# A nanobody against an HTH cro/C1-type protein

A leucine near the end of a helix stands out on the target, an HTH cro/C1-type domain-containing protein. The starting nanobody gathers CDR2 around this side chain, while CDR3 lies across a neighbouring helix and the loop that follows it.

Target sequence: MPVLKTRIHELRKERKMQQSALAELVGVRRETIGNLENGKYNPSLKLAMDIAKVFGKPVEYIFQFEEEEK

Starting nanobody: EVQLLESGGGEVQPGGSLRLSCAASGFTFSDSFMSWYRQAPGKQREWVSVINDKGVAAYAESVKGRFTISRDNAKNTLYLQMSSLRAEDTAVYYCAKQSVSYFSLSFDSYYYWGQGTLVTVKP

Computed backbone of the complex, before any changes:
Amino acid sequence: MPVLKTRIHELRKERKMQQSALAELVGVRRETIGNLENGKYNPSLKLAMDIAKVFGKPVEYIFQFEEEEK
Amino acid sequence: EVQLLESGGGEVQPGGSLRLSCAASGFTFSDSFMSWYRQAPGKQREWVSVINDKGVAAYAESVKGRFTISRDNAKNTLYLQMSSLRAEDTAVYYCAKQSVSYFSLSFDSYYYWGQGTLVTVKP
């Protein structure tokens, strides 16, 4: 089962941006950003693209699926 | 062709104010997320602020409460109102257009930059 990995936490910390600020910019709840940072669900296409716009990075740079190893 | 032209930089005393402008062309400005970055001598370029297409803004902690980003979609112009300026705010300030594609690795996935405008806060 692939695991979602993201660079959202890293990118947000580089900017000293709070989870709530990112959430407001992309139109979601703060909890949604937290869950996404922890890989708990796959974002919608719109959400992924808006997050990428905030950070100015390709979607593929921010979001990766890694295969689980045994 | 995306073009971004910053203006409004200059010298100012600590505690002073400046307003930077960025004239934009070559894209649909009203649909874009826009950002300000700055680069002090010998430092890496750092993010200052972002404003989305709906006017919602976020700021780096170091400038929050002192800087205000805004946009005028009728004039295709991005602004940064800076107040309570400090020596640490001395840098070249860059306007940036943010653009990304879900399936693109690099095309329009990074910033387009202006030439920059120098802000110097005297010690």

All structures here are generated by a model, and all effects on binding are computed from them, not measured. Residues are numbered sequentially along each chain, not by an antibody scheme. Each mutant is compared with the reference, the best design up to that point.

## CDR3 along the helix

The substitution p.Tyr102Trp ties with the reference in predicted binding. Binder Tyr102 rests against target Leu45 and Met49, whereas tryptophan keeps only Met49. Elsewhere, binder Tyr111 gains a hydrogen bond to the backbone of target Gly56. The larger ring brings no net benefit and is not kept.

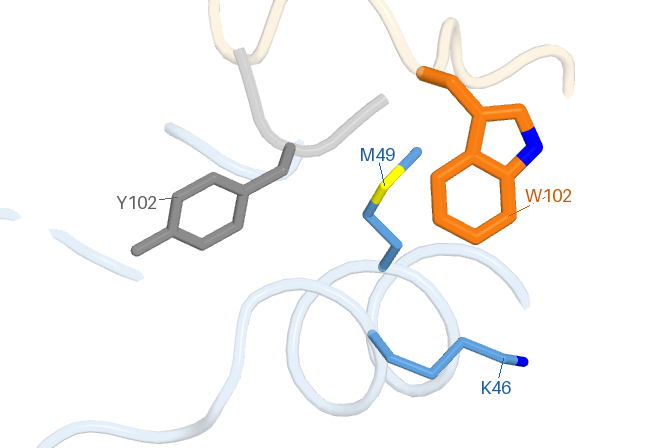
The p.Tyr102Trp substitution, with the old binder laid onto the new pose, showing the old side chain in gray, the new in orange, and target Lys46 and Met49 in blue. In every panel, a dashed line is a polar contact in that particular model; some don't hold up in repeat predictions, and the text doesn't count them.

The binder bearing p.Tyr102Phe is predicted to perform like the reference. Phenylalanine keeps the contact with target Leu45 and gives up Met49. This hydrophobic patch seems indifferent to which aromatic ring it meets, and the starting design remains the reference.

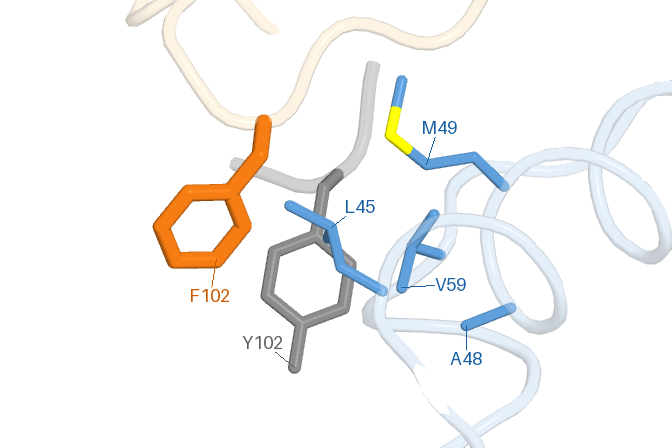
The p.Tyr102Phe substitution beside target Leu45, Ala48, Met49 and Val59.

Together, p.Gln98Gly and p.Tyr102Phe stabilize the modelled complex. Binder Gln98 lies against target Lys53, which glycine only grazes, and Phe102 has no consistent partner in this pose. Binder Tyr111, however, gains a hydrogen bond to the backbone of target Val54. Since p.Tyr102Phe alone is neutral, the gain appears to need the glycine, whose small size and flexibility may let CDR3 settle differently. Both substitutions are carried forward.

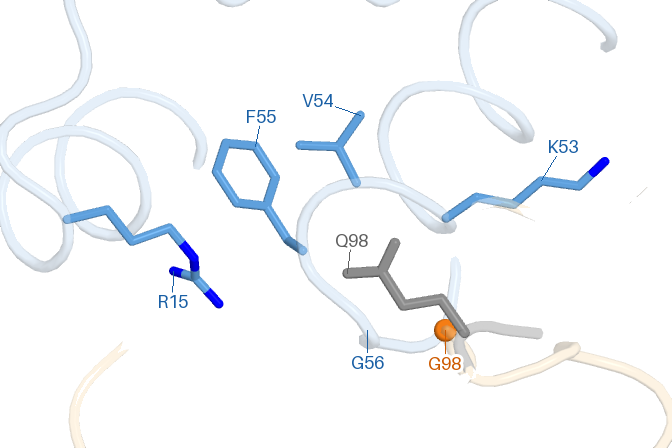
The p.Gln98Gly substitution with target Arg15 and Lys53 through Gly56.

## The target loop and the helices beside it

Predicted binding under p.Ser109Thr is impaired. Binder Ser109 makes no lasting contact with the target, and threonine merely brushes target Gly56 and Lys57. These contacts do not explain the loss. Serine stays.

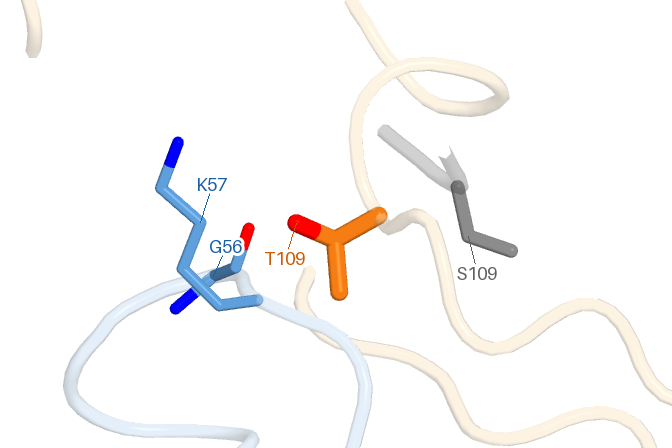
The p.Ser109Thr substitution near target Gly56 and Lys57, with the old binder laid onto the new pose.

Combining p.Phe33Trp in CDR1 with p.Val56Lys in CDR2 is expected to weaken binding. Tryptophan retains the contacts of phenylalanine with target Asp50, Lys53 and Val54, and adds Val26. Lysine forms a salt bridge with target Glu24 but abandons Leu25, which valine covers. Binder Glu61 also reaches target Lys16, while binder Tyr111 leaves target Phe55. The lost nonpolar packing may outweigh the new ion pair, although neither substitution can be blamed separately. Both are dropped.

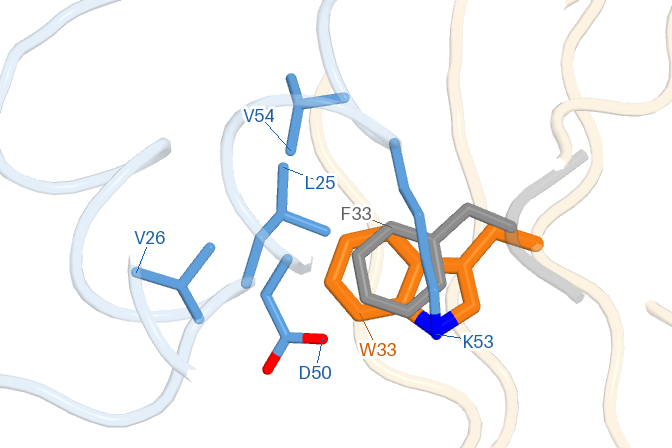
The p.Phe33Trp substitution among target Leu25, Val26, Asp50, Lys53 and Val54.

All told, the p.Ser101Lys mutant is predicted to bind no differently from the reference. Binder Ser101 skims target Pro58 and Val59, and lysine makes only glancing contact with target Glu60. The opposite charges form no salt bridge, which may be why nothing is gained. Serine is retained.

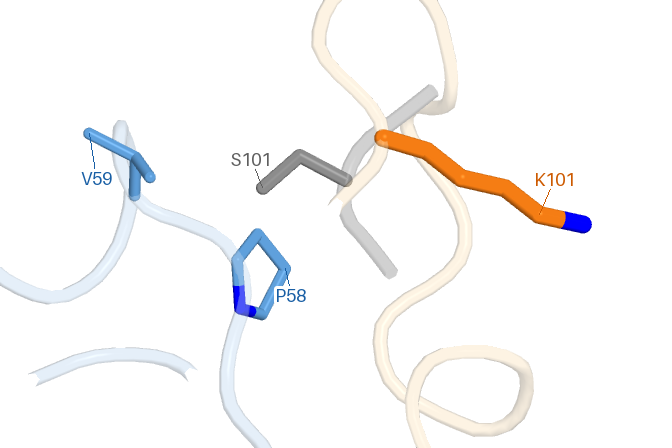
The p.Ser101Lys substitution beside target Pro58 and Val59.

Against the reference, p.Tyr111Asn gives a tie in computed binding. Binder Tyr111 lies on target Phe55 and Gly56 and hydrogen bonds to the backbone of Val54, while asparagine keeps only Gly56. The contacts leave unexplained why these losses cost so little. The reference is unchanged.

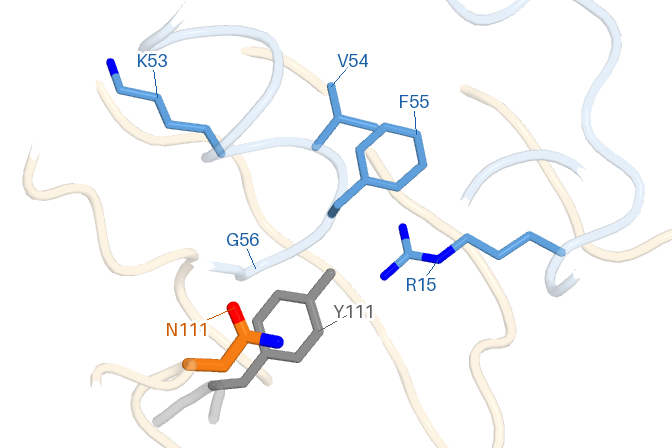
The p.Tyr111Asn substitution with target Arg15 and Lys53 through Gly56.

The binder bearing p.Phe33Gln and p.Ala58Gln is predicted to underperform the reference by a wide margin. In the reference, binder Phe33 covers target Asp50, Lys53 and Val54, and binder Ala58 sits against target Leu25. The mutant cannot be placed reliably on the target, so its contacts are unknown. Polar amides are plausibly poor replacements for these nonpolar groups, but their separate effects are unresolved. Neither is kept.

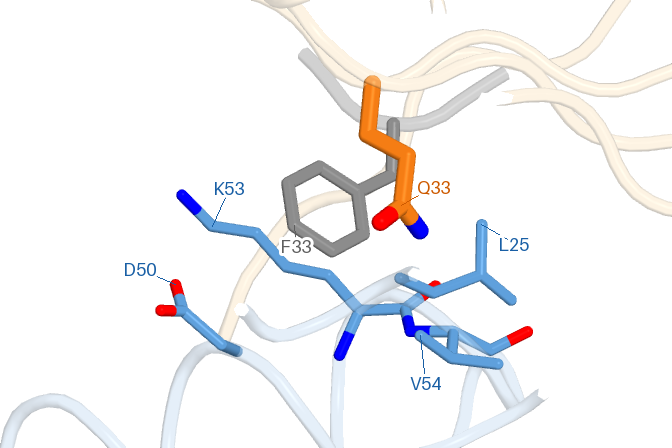
The p.Phe33Gln substitution with target Leu25, Asp50, Lys53 and Val54.

## CDR3 and the target backbone

In the model, p.Tyr110Thr stabilizes the complex. Binder Tyr110 hardly reaches target Gly56. Threonine pairs its main chain with that of Gly56, hydrogen bonds to the target backbone at Gly56 and Lys57, and fits against Lys57 and Pro58. Binder Ser104 also comes to rest on target Pro58. A short side chain with a hydroxyl near its own backbone probably allows a closer approach to the loop than a bulky ring does. This mutant becomes the reference.

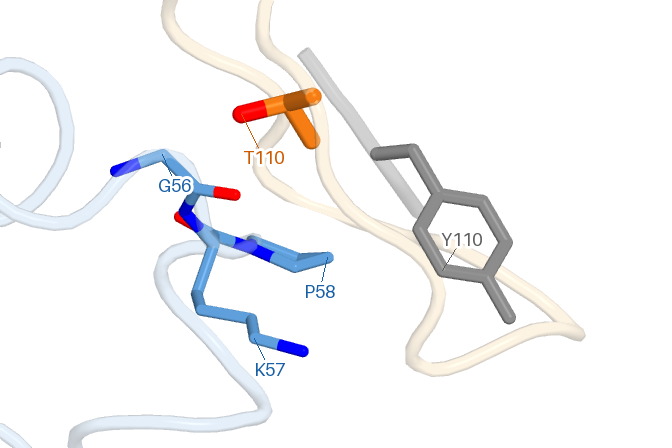
The p.Tyr110Thr substitution beside target Gly56, Lys57 and Pro58.

Under p.Phe102Pro, computed binding is impaired. In the current reference, binder Phe102 nestles among target Leu45, Met49 and Val59 and shares a main-chain hydrogen bond with Glu60. Proline retains only a faint contact with Glu60. The backbone bond between binder Ser101 and target Val59 disappears too, as does the packing of binder Ser104 on target Pro58. Proline lacks both an aromatic ring and an amide hydrogen, and its rigidity may distort the whole segment. Phenylalanine stays.

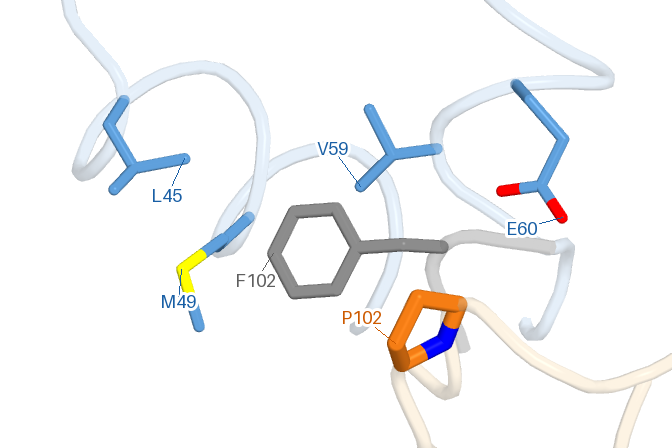
The p.Phe102Pro substitution with target Leu45, Met49, Val59 and Glu60.

The expectation for p.Ser99Gln is that it leaves binding unchanged. Serine and glutamine alike sit at the very edge of contact with target Ala52 and Lys53, so the longer side chain apparently finds no new partner. It is not adopted.

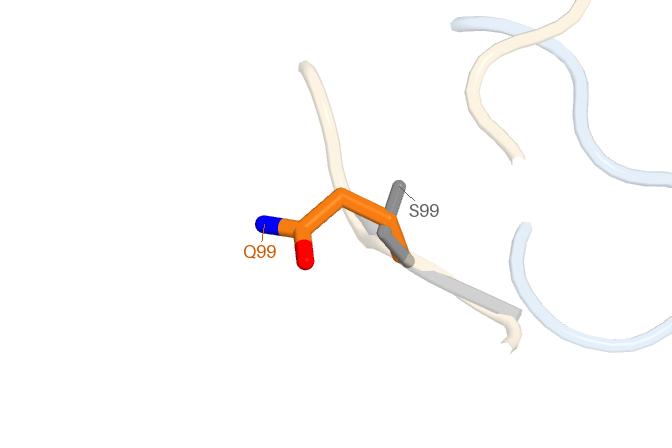
The p.Ser99Gln substitution, with no target residue near enough to be drawn.

Overall, the p.Tyr111Phe mutant is predicted to bind more strongly. The ring still lies on target Phe55 and Gly56, but the hydrogen bond to the backbone of Val54 goes with the hydroxyl. No new contact accounts for the gain. One possibility is that the bond does not repay the cost of taking the hydroxyl out of water. The substitution joins the reference.

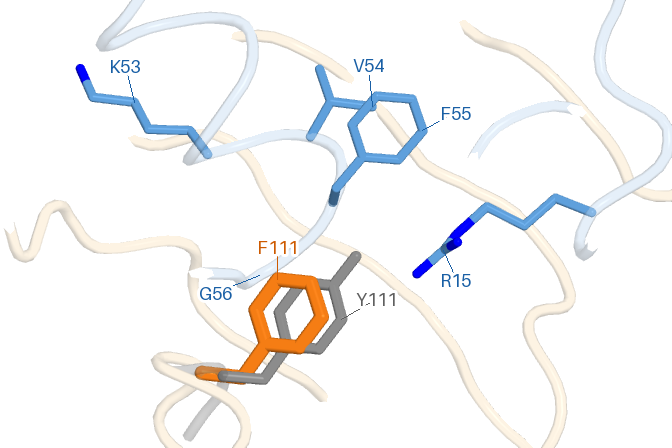
The p.Tyr111Phe substitution with target Arg15 and Lys53 through Gly56.

The comparison of p.Ser101Met with the reference is a predicted tie. Either residue makes the same main-chain hydrogen bond with target Val59. Taken with the neutral lysine mutant, this suggests that the side chain matters little here. Serine remains.

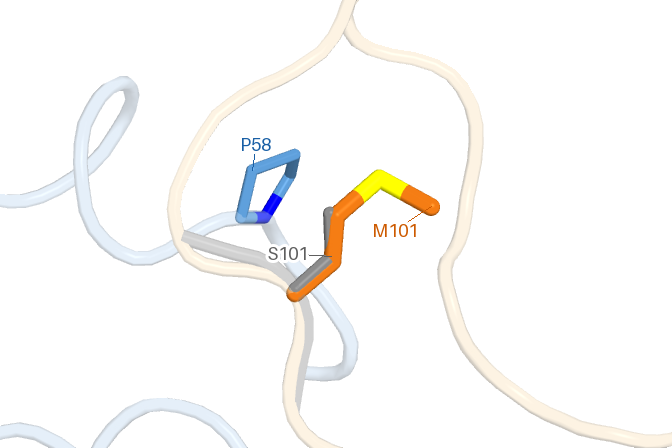
The p.Ser101Met substitution beside target Pro58.

The binder bearing p.Phe111Val falls far below the reference in predicted binding. Valine touches target Gly56 but no longer Phe55, and binder Ser104 loses target Pro58. Loss of the ring is unlikely to be the whole explanation, because asparagine is tolerated here in an earlier reference. Valine's branching near the backbone may disturb CDR3, or the ring may matter more once binder Thr110 is present. Phenylalanine is retained.

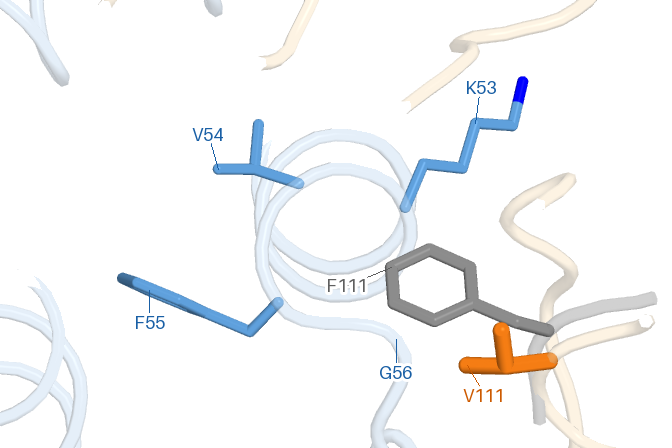
The p.Phe111Val substitution with target Lys53, Val54, Phe55 and Gly56.

## CDR2 and the middle of CDR3

Pairing p.Val56Leu with p.Val100Ile is expected to weaken binding. Binder Val56 sits firmly on target Glu24 and Leu25, whereas leucine, though larger, only brushes them. At binder position 100, isoleucine meets target Met49 and Lys53 just as valine does. The contacts point toward a poorer fit in CDR2, but neither substitution is tested alone. Both valines stay.

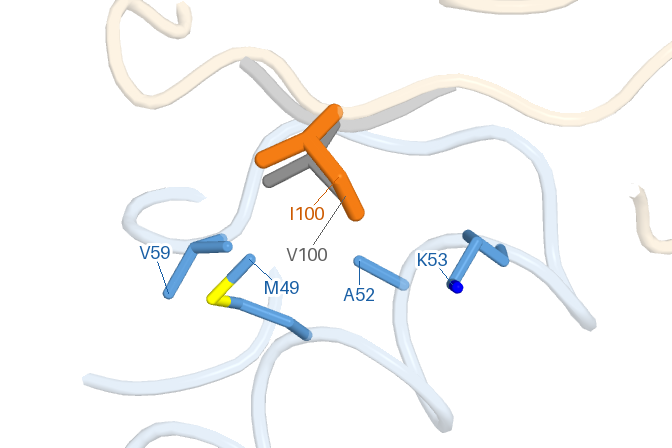
The p.Val100Ile substitution among target Met49, Ala52, Lys53 and Val59.

All told, the mutant with p.Asn52Met and p.Ser101Met is predicted to bind far more weakly. In the reference, binder Asn52 hydrogen bonds to the backbone of target Leu25, and binder Ser101 pairs with the backbone of target Val59. The mutant yields no trustworthy arrangement of the complex. Because p.Ser101Met alone is neutral in the same reference, p.Asn52Met is the likely cause, presumably because methionine cannot supply the amide's hydrogen bond. The pair is discarded.

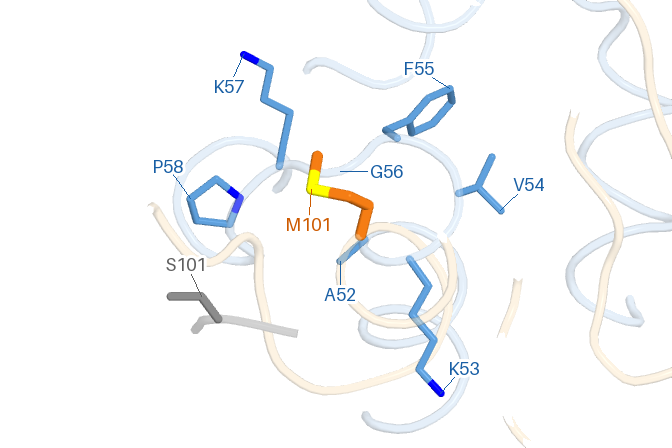
The p.Ser101Met substitution, with the mutant laid onto the earlier design's pose, beside target Ala52 through Pro58.

## The interface as a whole

The best design carries p.Gln98Gly, p.Tyr102Phe, p.Tyr110Thr and p.Tyr111Phe, all in CDR3. Its predicted binding is far better than that of the starting nanobody, and its interface is modelled with confidence.

Final nanobody: EVQLLESGGGEVQPGGSLRLSCAASGFTFSDSFMSWYRQAPGKQREWVSVINDKGVAAYAESVKGRFTISRDNAKNTLYLQMSSLRAEDTAVYYCAKGSVSFFSLSFDSTFYWGQGTLVTVKP

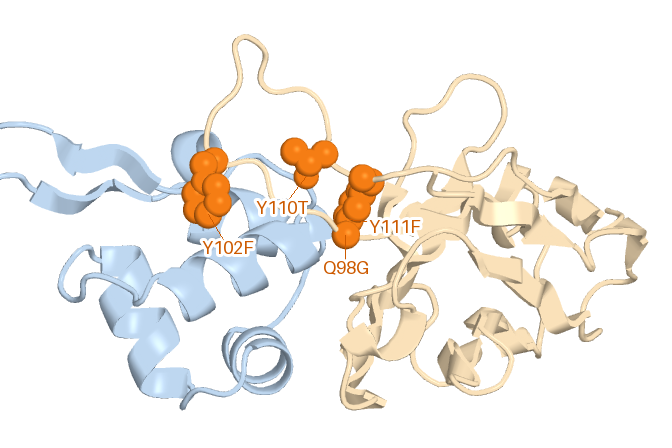
The whole final complex, with the target in pale blue, the binder in pale orange, and the side chains that differ from the start as orange spheres.

Around target Leu25, the predictions favor keeping the compact nonpolar binder residues Val56 and Ala58, with Asn52 bonding to the target backbone. On the neighbouring helix they favor keeping binder Phe33 and Val100 against target Lys53. The evidence for these positions comes from double mutants. Framework residues Tyr37 and Trp47 meet target Arg15, and framework Val50 meets target Leu25, but their preferences are untested.

In CDR3, the predictions favor glycine at 98, an aromatic residue at 102 for the patch around target Leu45 and Met49, threonine at 110 for the backbone of the target loop, and phenylalanine at 111 over target Phe55 and Gly56. Binder positions 99 and 101 accept the longer side chains tried, without benefit. The predictions disfavor proline at binder position 102, threonine at 109, valine at 111 and probably methionine at 52, as well as the paired substitutions that put bulkier or more polar side chains on the nonpolar contacts with the helices.